# An antibody Fv against an ArnR1-like winged helix domain

The target was an ArnR1-like winged helix-turn-helix domain-containing protein from Parvarchaeum, possibly represented here by just one domain. The binder was an antibody Fv, whose heavy chain (HC) and light chain (LC) were each numbered sequentially.

Target sequence: MGFADSKKSINKLFLRDKPFLLLRTINESTQPVYATLLSKKIDCSYAYIVKLIKIMNKMDLIDFEVRDRKKIINLTQKGKKIFKILYELEH

Starting design: VH: EVQLVESGGGLVQPGGSLRLSCAASGFTLSDYTMHWVRQAPGKGLEWVASINLHKGRTYYADSVKGRFTISADTSKNTAYLQMNSLRAEDTAVYYCARATPGWTLDLSEERYYWGQGTLVTVSS VL: DIQMTQSPSSLSASVGDRVTITCRASQSIRNNLAWYQQKPGKAPKLLIYSANILQSGVPSRFSGSRSGTDFTLTISSLQPEDFATYYCQQRGSSSGRWTFGQGTKVEIK

The predicted pose of the binder on its target:
């Protein structure tokens, strides 16, 4: 995937509220973030969270860490940058 | 049942080429990262290359960069390692291995599967 | 680039001994470390992943631990089938690269 194609995909993804809320939830959490937490906090199905997770990992916006037999979801450096840009556009 | 079967090894002269195949069954290749790992006779394991089909990215060890190319054909559910400009130090058993993609949330899918290996001998 | 320094390179032990093998990563790899057992002529067999999670079907005498960048494989009571070579392996969560330690050959005394 070329650089220009990646930017187009990010723009299309963040036309919706839930993907931004996912990044915000991860960025603002003071506790380890699991997929069940995201489903609850964002008020969407677990299946939809799994779909978003796959898309965001493909775009290199999130990565994972295994702890206590569960996957913790973290922002990558790219994910932090994108979140900051999107947040500043709102304000 | 997940299986990985390597093929394409053999005897080749220095400077020659070989293409290794890793035929996968029991899973869809496009969701996974596939790795090649080699082991020279009497030596340890050395990672060679990987292809992350989910992200569409390839990675190479410095020792093979520019000479080896990892690829996959999802219609055949097969990964490949094209080895060019072969050297004596490339003599090894070559294993393919599957790593679960990072985006999967079910740790039961974090299983590591290895093929049986295929021998590549680079000798005059 | 991440280097894995494994020690010792070999050891001799008797059945029933406690065996300890260590790996040190050159930088933080969190819990992204696996331990493998390899017997001659066979592919490596996964024992432990994510530093301390025992793979299904692996005997409970095997355990893994982490202290910072130092990782330990312990066999609490060595059995005859445990004479093999052991490797640690770093796997990056997002890089797609793997790094192996040099291996530890466990031999019968």
């Amino acid at each position: 995937m070329g650089f220009a194609d990646s930017k187009k995909s990010i723009n299309k993804l963040f036309l919706r509220d839930k993907p931004f809320l996912l990044l915000r939830t991860i960025n603002e959490s003071t506790q380890p973030v699991y997929a069940t937490l995201l489903s609850k906090k964002i008020d969407c199905s677990y299946a939809y969270i799994v779909k978003l997770i796959k898309i965001m990992n493909k775009m290199d916006l999130i990565d994972f860490e295994v702890r206590d037999r569960k996957k913790i979801i973290n922002l990558t450096q790219k994910g932090k940058k994108i979140f900051k840009i999107l947040y500043e556009l709102e304000h | 049942e997940v299986q990985l079967v390597e093929s394409g090894g053999g005897l080749v002269q220095p400077g020659g080429s070989l293409r290794l195949s890793c035929a996968a069954s029991g899973f869809t290749l496009s969701d996974y990262t596939m790795h090649w790992v080699r082991q020279a006779p009497g030596k340890g394991l050395e990672w060679v290359a990987s292809i992350n089909l989910h992200k569409g990215r390839t990675y190479y060890a410095d020792s093979v960069k520019g000479r080896f190319t990892i690829s996959a054909d999802t219609s055949k559910n097969t990964a490949y390692l094209q080895m060019n400009s072969l050297r004596a130090e490339d003599t090894a058993v070559y294993y393919c291995a599957r790593a679960t993609p990072g985006w999967t949330l079910d740790l039961s899918e974090e299983r590591y599967y290895w093929g049986q290996g295929t021998l590549v001998t680079v000798s005059s | 680039d991440i280097q894995m320094t494994q020690s010792p390179s070999s050891l001799s032990a008797s059945v029933g001994d406690r065996v300890t093998i260590t790996c040190r990563a050159s930088q933080s790899i969190r819990n992204n470390l696996a331990w493998y057992q390899q017997k001659p002529g066979k592919a490596p067999k996964l024992l432990i992943y994510s530093a301390n999670i025992l793979q299904s079907g692996v005997p409970s005498r095997f355990s893994g631990s982490r202290s910072g960048t130092d990782f330990t494989l312990t066999i609490s009571s060595l059995q005859p089938e445990d004479f093999a070579t052991y490797y640690c392996q770093q796997r990056g969560s997002s890089s797609g690269r793997w790094t192996f330690g040099q291996g530890t050959k466990v031999e019968i005394k």

The site spanned helices, strands and loops of the target. Helices supplied Ala35, Tyr46, Val50, Ile53, Lys54, Asn57 and Lys58; strands supplied Asp63, Phe64, Glu65, Val66, Lys70, Lys71 and Asn74; and loops supplied Asp60 and Arg69. All structures and binding outcomes described here were predicted computationally, and none was measured. Each mutant was built on the best design so far and compared with it.

## CDR-H3 and the neighbouring loops

The first change was HC p.Thr104Asn, in CDR-H3. The starting design had no reliable placement on the target, so the threonine's contacts were unknown. By the model's reckoning, the mutant was a stronger binder, and it was carried forward. Asn104 hydrogen-bonded through its backbone to target Lys71. Asparagine adopts turn conformations more readily than the branched threonine, and may have helped the loop present that backbone.

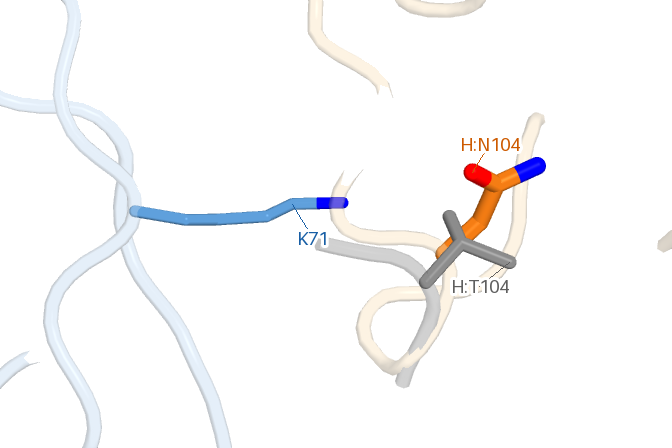
HC p.Thr104Asn beside target Lys71, with the old side chain gray, the new one orange and the target blue, as in all close-ups. In every panel, a dashed line is a polar contact in that particular model; a bond that most other predictions lack is treated as absent in the text.

The next mutant combined HC p.His54Glu, LC p.Arg30His and LC p.Ser94Asn. In CDR-H2, His54 had rested on target Lys54 and Lys58 and hydrogen-bonded to the Lys54 backbone. Arg30 had lain against target Glu65 and Asn74, while Ser94 had grazed Asp60, Asp63 and Thr76. This sequence was predicted to bind more loosely and could not be placed with confidence. Glutamate might have seemed a match for the lysines, but it offered no ring to cover their aliphatic stems. No single change could be blamed.

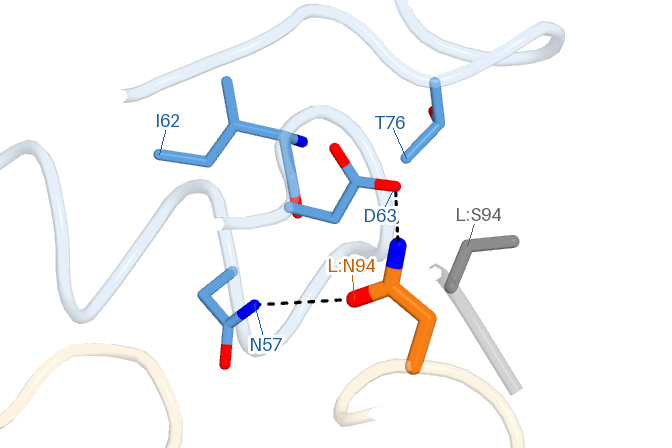
LC p.Ser94Asn with target Asn57, Ile62, Asp63 and Thr76.

HC p.Leu107Ala was paired with LC p.Ser93Phe. Leu107 had packed against target Val66 and Arg69, and Ser93, in CDR-L3, had hydrogen-bonded to target Asp63. Carrying these changes, the Fv was probably a weaker binder, and its position was uncertain. Either the loss of nonpolar bulk or the loss of the hydroxyl could have been responsible.

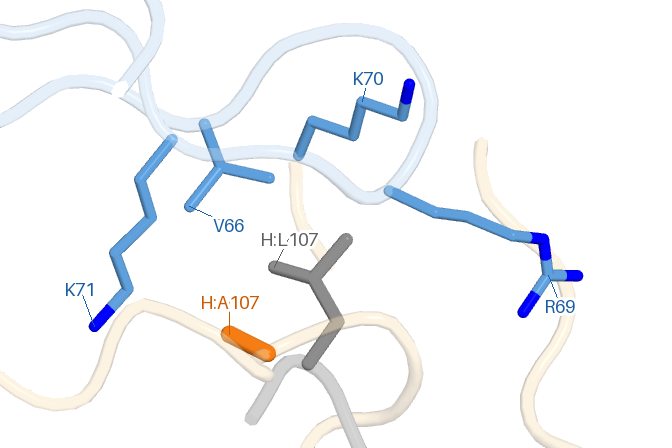
HC p.Leu107Ala with target Val66, Arg69, Lys70 and Lys71.

HC p.Lys55Ser came with LC p.Ser50Ala. Lys55 had lain along target Asn57 and Lys58 and formed a salt bridge with Asp60, while Ser50 had touched target Val66. Predicted binding deteriorated sharply, and no dependable arrangement emerged. Serine has neither the reach nor the charge of lysine, making this the likelier cause, although the LC change was not tested alone.

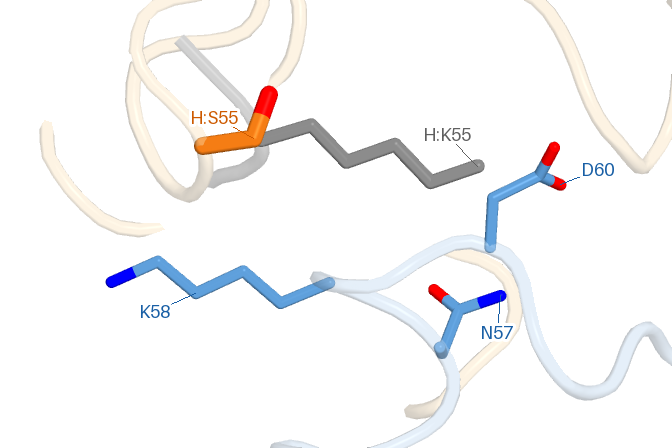
HC p.Lys55Ser with target Asn57, Lys58 and Asp60.

HC p.His54Phe and HC p.Leu107Met altered the histidine on target Lys54 and Lys58 and the leucine on target Val66 and Arg69. In their presence, modelled binding appeared enhanced, and both were kept. Phe54 covered the same lysines without the hydrogen bond. Met107 retained the leucine's partners and also reached target Lys71, to which the backbone of HC Pro101 now bonded. A nonpolar ring and a flexible chain plausibly suited the long stems of these basic residues, though their contributions were not separated.

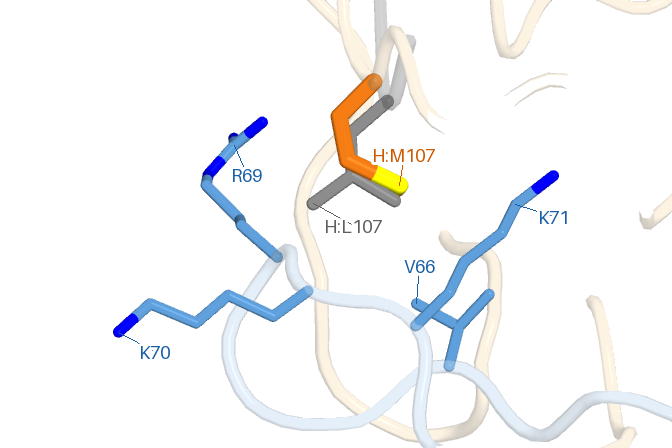
HC p.Leu107Met with target Val66, Arg69, Lys70 and Lys71.

In the mutant with HC p.Arg57Lys and HC p.Leu105Asp, the arginine had formed a salt bridge with target Asp60 and the leucine had leaned on target Lys71. The changes greatly reduced predicted binding and left the complex poorly defined. Lysine preserved the charge at position 57, so suspicion fell mainly on Asp105, which would have brought a carboxylate near the target's nonpolar Ile53 and Phe64.

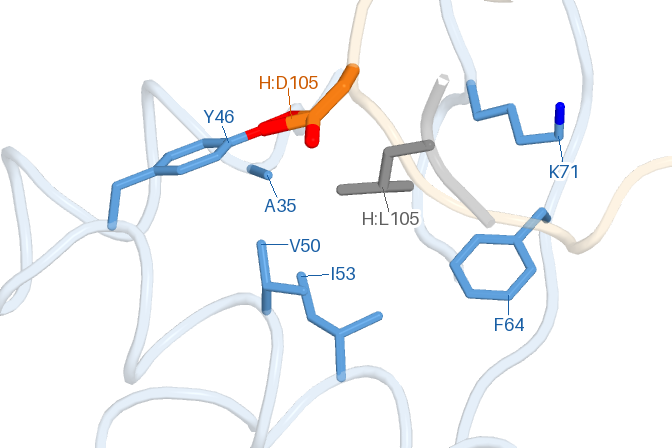
HC p.Leu105Asp with target Ala35, Tyr46, Val50, Ile53, Phe64 and Lys71.

## CDR-L2 and the periphery of the paratope

LC p.Tyr49Phe and LC p.Ile53Tyr replaced a framework tyrosine that had brushed target Arg69 and a CDR-L2 isoleucine that had packed against it. By the model's reckoning, the mutant was about as good a binder as the best design so far, and it was not retained. Phe49 made no lasting contact, but Tyr53 spread over target Val66, Asp68 and Arg69 and hydrogen-bonded to the backbone of the latter two. HC Lys55 and Leu105 also gained packing, on target Lys58 and Phe64 respectively. The additional contacts thus brought no evident benefit.

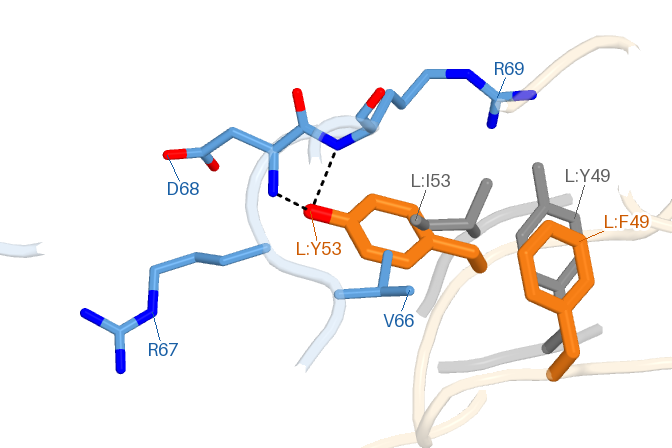
LC p.Ile53Tyr and p.Tyr49Phe with target Val66, Arg67, Asp68 and Arg69.

HC p.Gly102Ser was combined with LC p.Asn52Ser and LC p.Leu54Asp. The glycine backbone had bonded to target Lys71, Asn52 had made no stable contact, and Leu54 had skimmed target Arg69. This sequence was predicted to bind more tightly and became the best design so far. The replaced positions behaved much as before. Elsewhere, HC Asp31 gained a salt bridge with target Lys54, while target Lys71 lost its bond to HC Pro101 and a salt bridge with HC Glu110. Serine may have stiffened CDR-H3, or aspartate may have complemented the basic surface nearby.

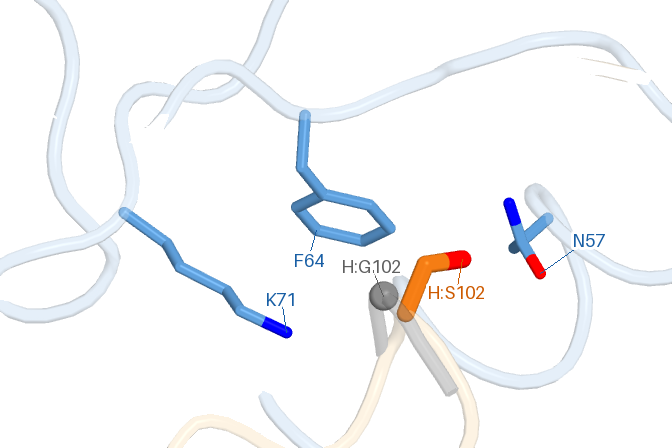
HC p.Gly102Ser with target Asn57, Phe64 and Lys71.

HC p.Tyr112Phe and LC p.Arg91Tyr affected CDR-H3 and CDR-L3 residues that had not engaged the target consistently. Carrying them, the Fv was probably a stronger binder, and both were adopted. Neither new ring held a contact with the target, so the interface did not explain the gain.

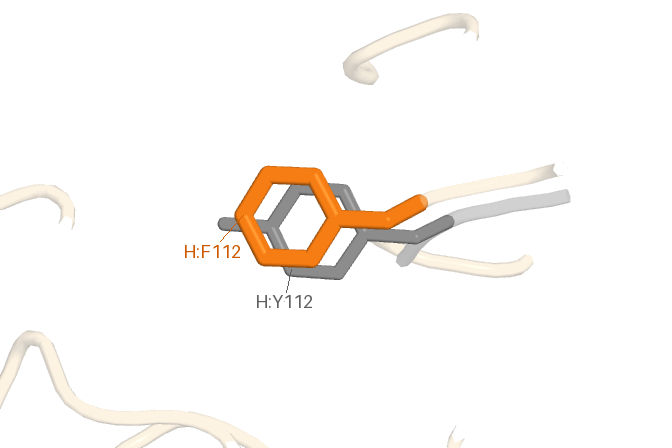
HC p.Tyr112Phe, with no target residue near enough to be drawn.

HC p.Thr33Ile and HC p.Ala99Ser, in CDR-H1 and CDR-H3, likewise replaced residues without steady target contacts. For this mutant, predicted binding deteriorated. The new residues also stayed clear of the target, but HC Lys55 lost a hydrogen bond to the backbone of target Asn57, suggesting an indirect shift of CDR-H2.

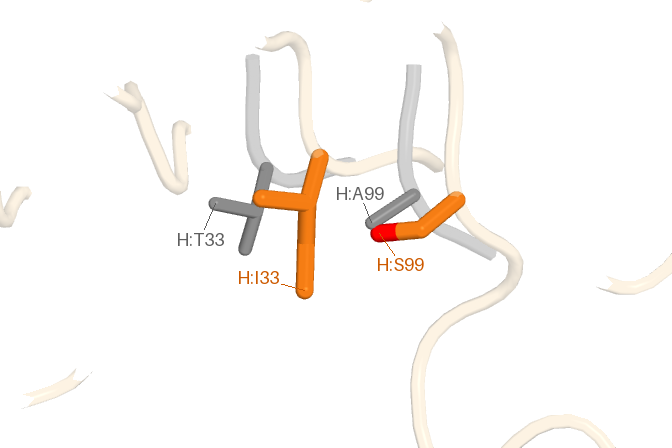
HC p.Thr33Ile and p.Ala99Ser, with no target residue near enough to be drawn.

HC p.Leu29Phe and HC p.Arg111Gln lay in the same loops, again where no persistent contact had formed. In their presence, modelled binding appeared enhanced, and they were carried forward. Neither replacement engaged the target. Phenylalanine commonly anchors CDR-H1 at this position, and glutamine removed a positive charge from the binder of a lysine-rich site, but both explanations remained conjectural.

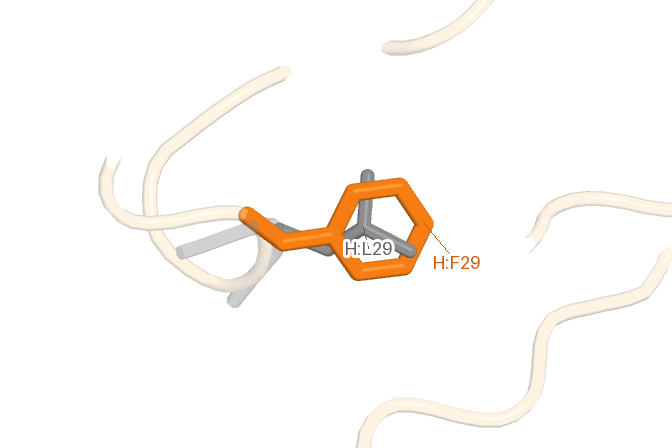
HC p.Leu29Phe, with no target residue near enough to be drawn.

## CDR-H2 and target Asp60

HC p.Lys55Gly and HC p.Arg57Leu replaced residues that had both formed salt bridges with target Asp60. Lys55 had also packed along target Asn57 and Lys58 and bonded to the Asn57 backbone. The changes reduced predicted binding severely. Gly55 only grazed target Met1, Leu57 found no stable partner, and HC Phe54 slipped off target Lys54. A new hydrogen bond from HC Ser102 to target Asn57 apparently could not compensate for the lost charge pairing.

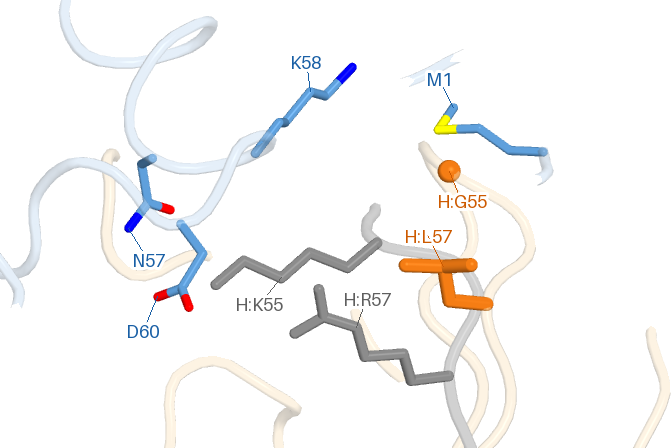
HC p.Lys55Gly and p.Arg57Leu with target Met1, Asn57, Lys58 and Asp60.

HC p.Lys55Leu altered the same lysine, alongside LC p.Ile53Met at the contact with target Arg69. By the model's reckoning, this mutant was a much weaker binder than the best design so far. Met53 preserved its contact, but Leu55 kept only the packing on target Lys58. HC Leu105 also left target Ile53, although HC Pro101 regained its bond to Lys71. Together with the serine and glycine mutants, this suggested that position 55 needed lysine's charged tip as well as its stem.

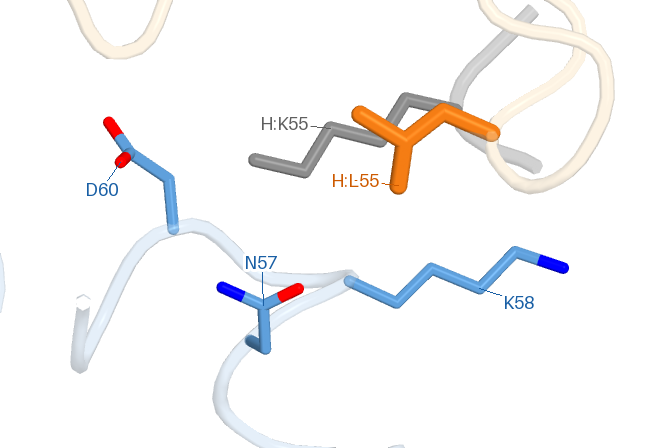
HC p.Lys55Leu with target Asn57, Lys58 and Asp60.

## The target's strands and adjoining helical face

LC p.Arg30Gly was paired with LC p.Ile53Val. By this stage, Arg30 had only glancing contact with target Asp63, Phe64, Glu65 and Asn74, while LC Ile53 still rested on target Arg69. The sequence was predicted to bind with essentially unchanged tightness and was set aside. Gly30 made no steady contact and Val53 still met Arg69, implying that the arginine had contributed little and that a smaller aliphatic residue sufficed at position 53.

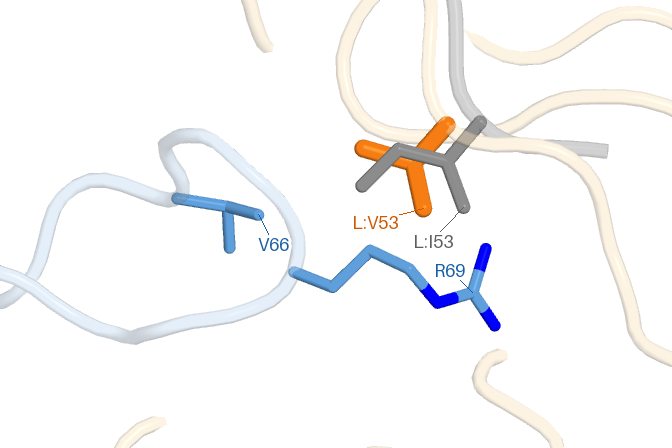
LC p.Ile53Val with target Val66 and Arg69.

LC p.Ile53Val, at the Arg69 contact, was next combined with HC p.Asn104Lys, where the backbone had bonded to target Lys71. Carrying these changes, the Fv was probably little different as a binder, and the best design so far stood. Both interactions survived, and HC Leu105 gained packing on target Phe64. Lys104 was presumably tolerated because the bond used the main chain and lysine, like asparagine, lacks threonine's branch beside the backbone.

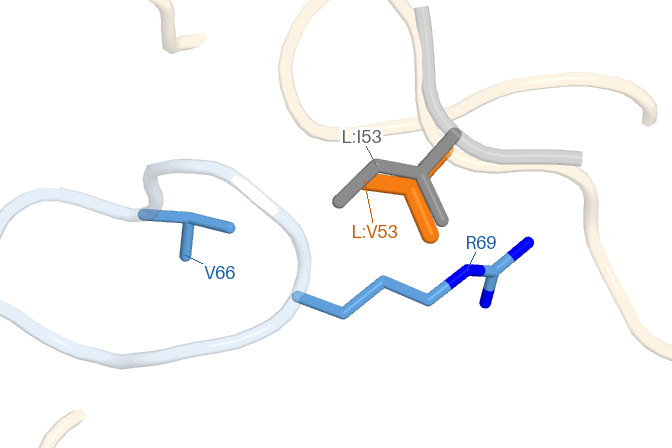
LC p.Ile53Val, from the mutant that also carried HC p.Asn104Lys, with target Val66 and Arg69.

HC p.Leu105Asn, made alone, replaced the leucine lying against target Ile53 and Lys71. Predicted binding deteriorated markedly. Asn105 exchanged that packing for a hydrogen bond to target Tyr46, while HC Ser102 bonded to target Asn57 and HC Lys55 gained packing on Asp60. Since asparagine is close to leucine in size, the result pointed to a need for nonpolar character, consistent with the earlier aspartate mutant.

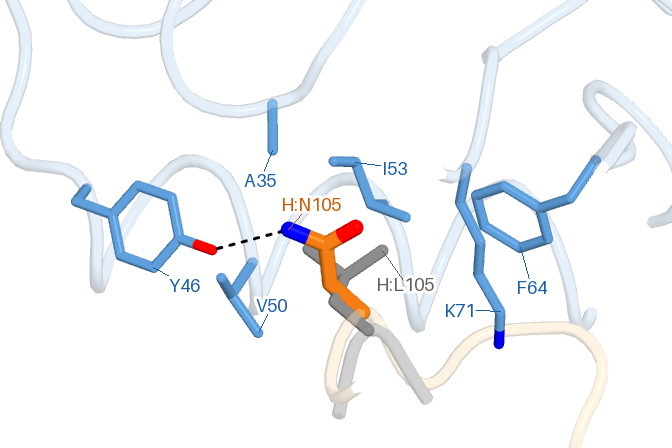
HC p.Leu105Asn with target Ala35, Tyr46, Val50, Ile53, Phe64 and Lys71.

HC p.Asp31Thr and LC p.Ile53Leu altered the residue salt-bridged to target Lys54 and the one resting on target Arg69. In their presence, modelled binding appeared diminished. Leu53 maintained its packing, whereas Thr31 lost steady contact. Given the tolerance seen at LC position 53, the missing salt bridge was the more probable cause.

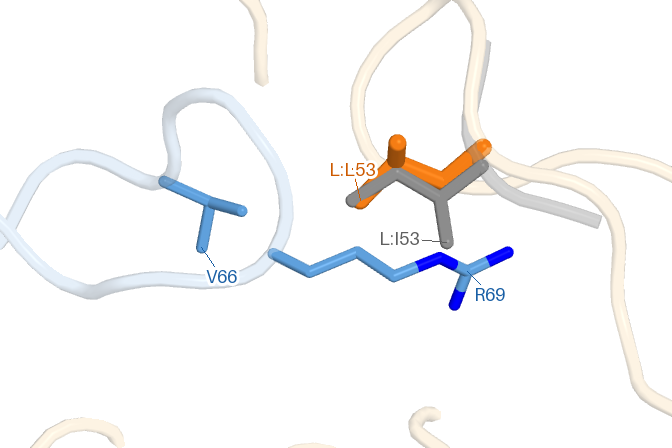
LC p.Ile53Leu with target Val66 and Arg69.

HC p.Phe54Trp, HC p.Leu105Phe and LC p.Arg30His were introduced together. Phe54 had covered target Lys54 and Lys58, Leu105 had met target Ile53 and Lys71, and Arg30 had skirted the strands around Glu65. The changes reduced predicted binding greatly. Phe105 extended its packing to target Ala35 and Phe64, His30 settled on Glu65, and HC Ser102 bonded to Asn57. However, Trp54 retained only target Lys58, and HC Lys55 lost its bond to the Asn57 backbone. The larger rings may have displaced the loops, although neither was tested alone.

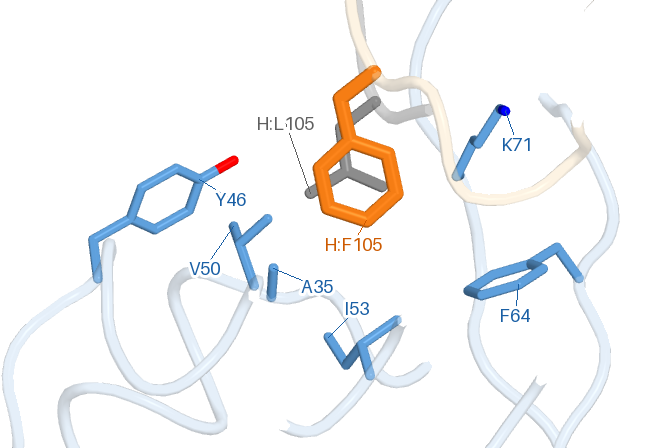
HC p.Leu105Phe with target Ala35, Tyr46, Val50, Ile53, Phe64 and Lys71.

## What the target wanted from a binder

The best design overall was the mutant that introduced HC p.Leu29Phe and p.Arg111Gln. It also retained HC p.His54Phe, p.Gly102Ser, p.Thr104Asn, p.Leu107Met and p.Tyr112Phe, with LC p.Asn52Ser, p.Leu54Asp and p.Arg91Tyr. It was predicted to bind far better than the starting design, through a confidently modelled interface.

Final design: VH: EVQLVESGGGLVQPGGSLRLSCAASGFTFSDYTMHWVRQAPGKGLEWVASINLFKGRTYYADSVKGRFTISADTSKNTAYLQMNSLRAEDTAVYYCARATPSWNLDMSEEQFYWGQGTLVTVSS VL: DIQMTQSPSSLSASVGDRVTITCRASQSIRNNLAWYQQKPGKAPKLLIYSASIDQSGVPSRFSGSRSGTDFTLTISSLQPEDFATYYCQQYGSSSGRWTFGQGTKVEIK

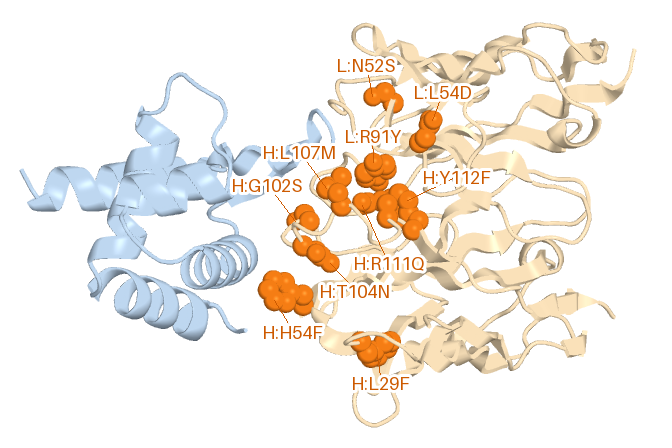
The final complex, with the target pale blue, the binder pale orange and side chains that differ from the start as orange spheres.

The predictions favored an interface carried chiefly by the HC. Along the target's helical face and adjoining loop, they favored an acidic residue at HC position 31 for Lys54, phenylalanine at 54 across Lys54 and Lys58, and long basic side chains at 55 and 57 for Asp60.

In CDR-H3, the backbones of Ser102 and Asn104 bonded to target Lys71, and position 104 also accepted lysine. Ser102 touched target Phe64, and Trp103, which was never varied, packed against Lys54, Asn57 and Phe64. The predictions favored leucine at 105 against target Ile53 and Lys71, and a long nonpolar residue such as methionine at 107 against Val66, Arg69 and Lys71. The LC played a supporting part, with Ser50 on target Val66 and a permissive position 53 on Arg69.

The predictions argued most clearly against a polar residue at HC position 105 and against losing the charge at 55. Less conclusively, they disfavored removing the acid at 31, shortening 107, or enlarging 54 and 105 together. Extra contacts did not reliably improve predicted binding, and some gains came from residues with no steady contact with the target.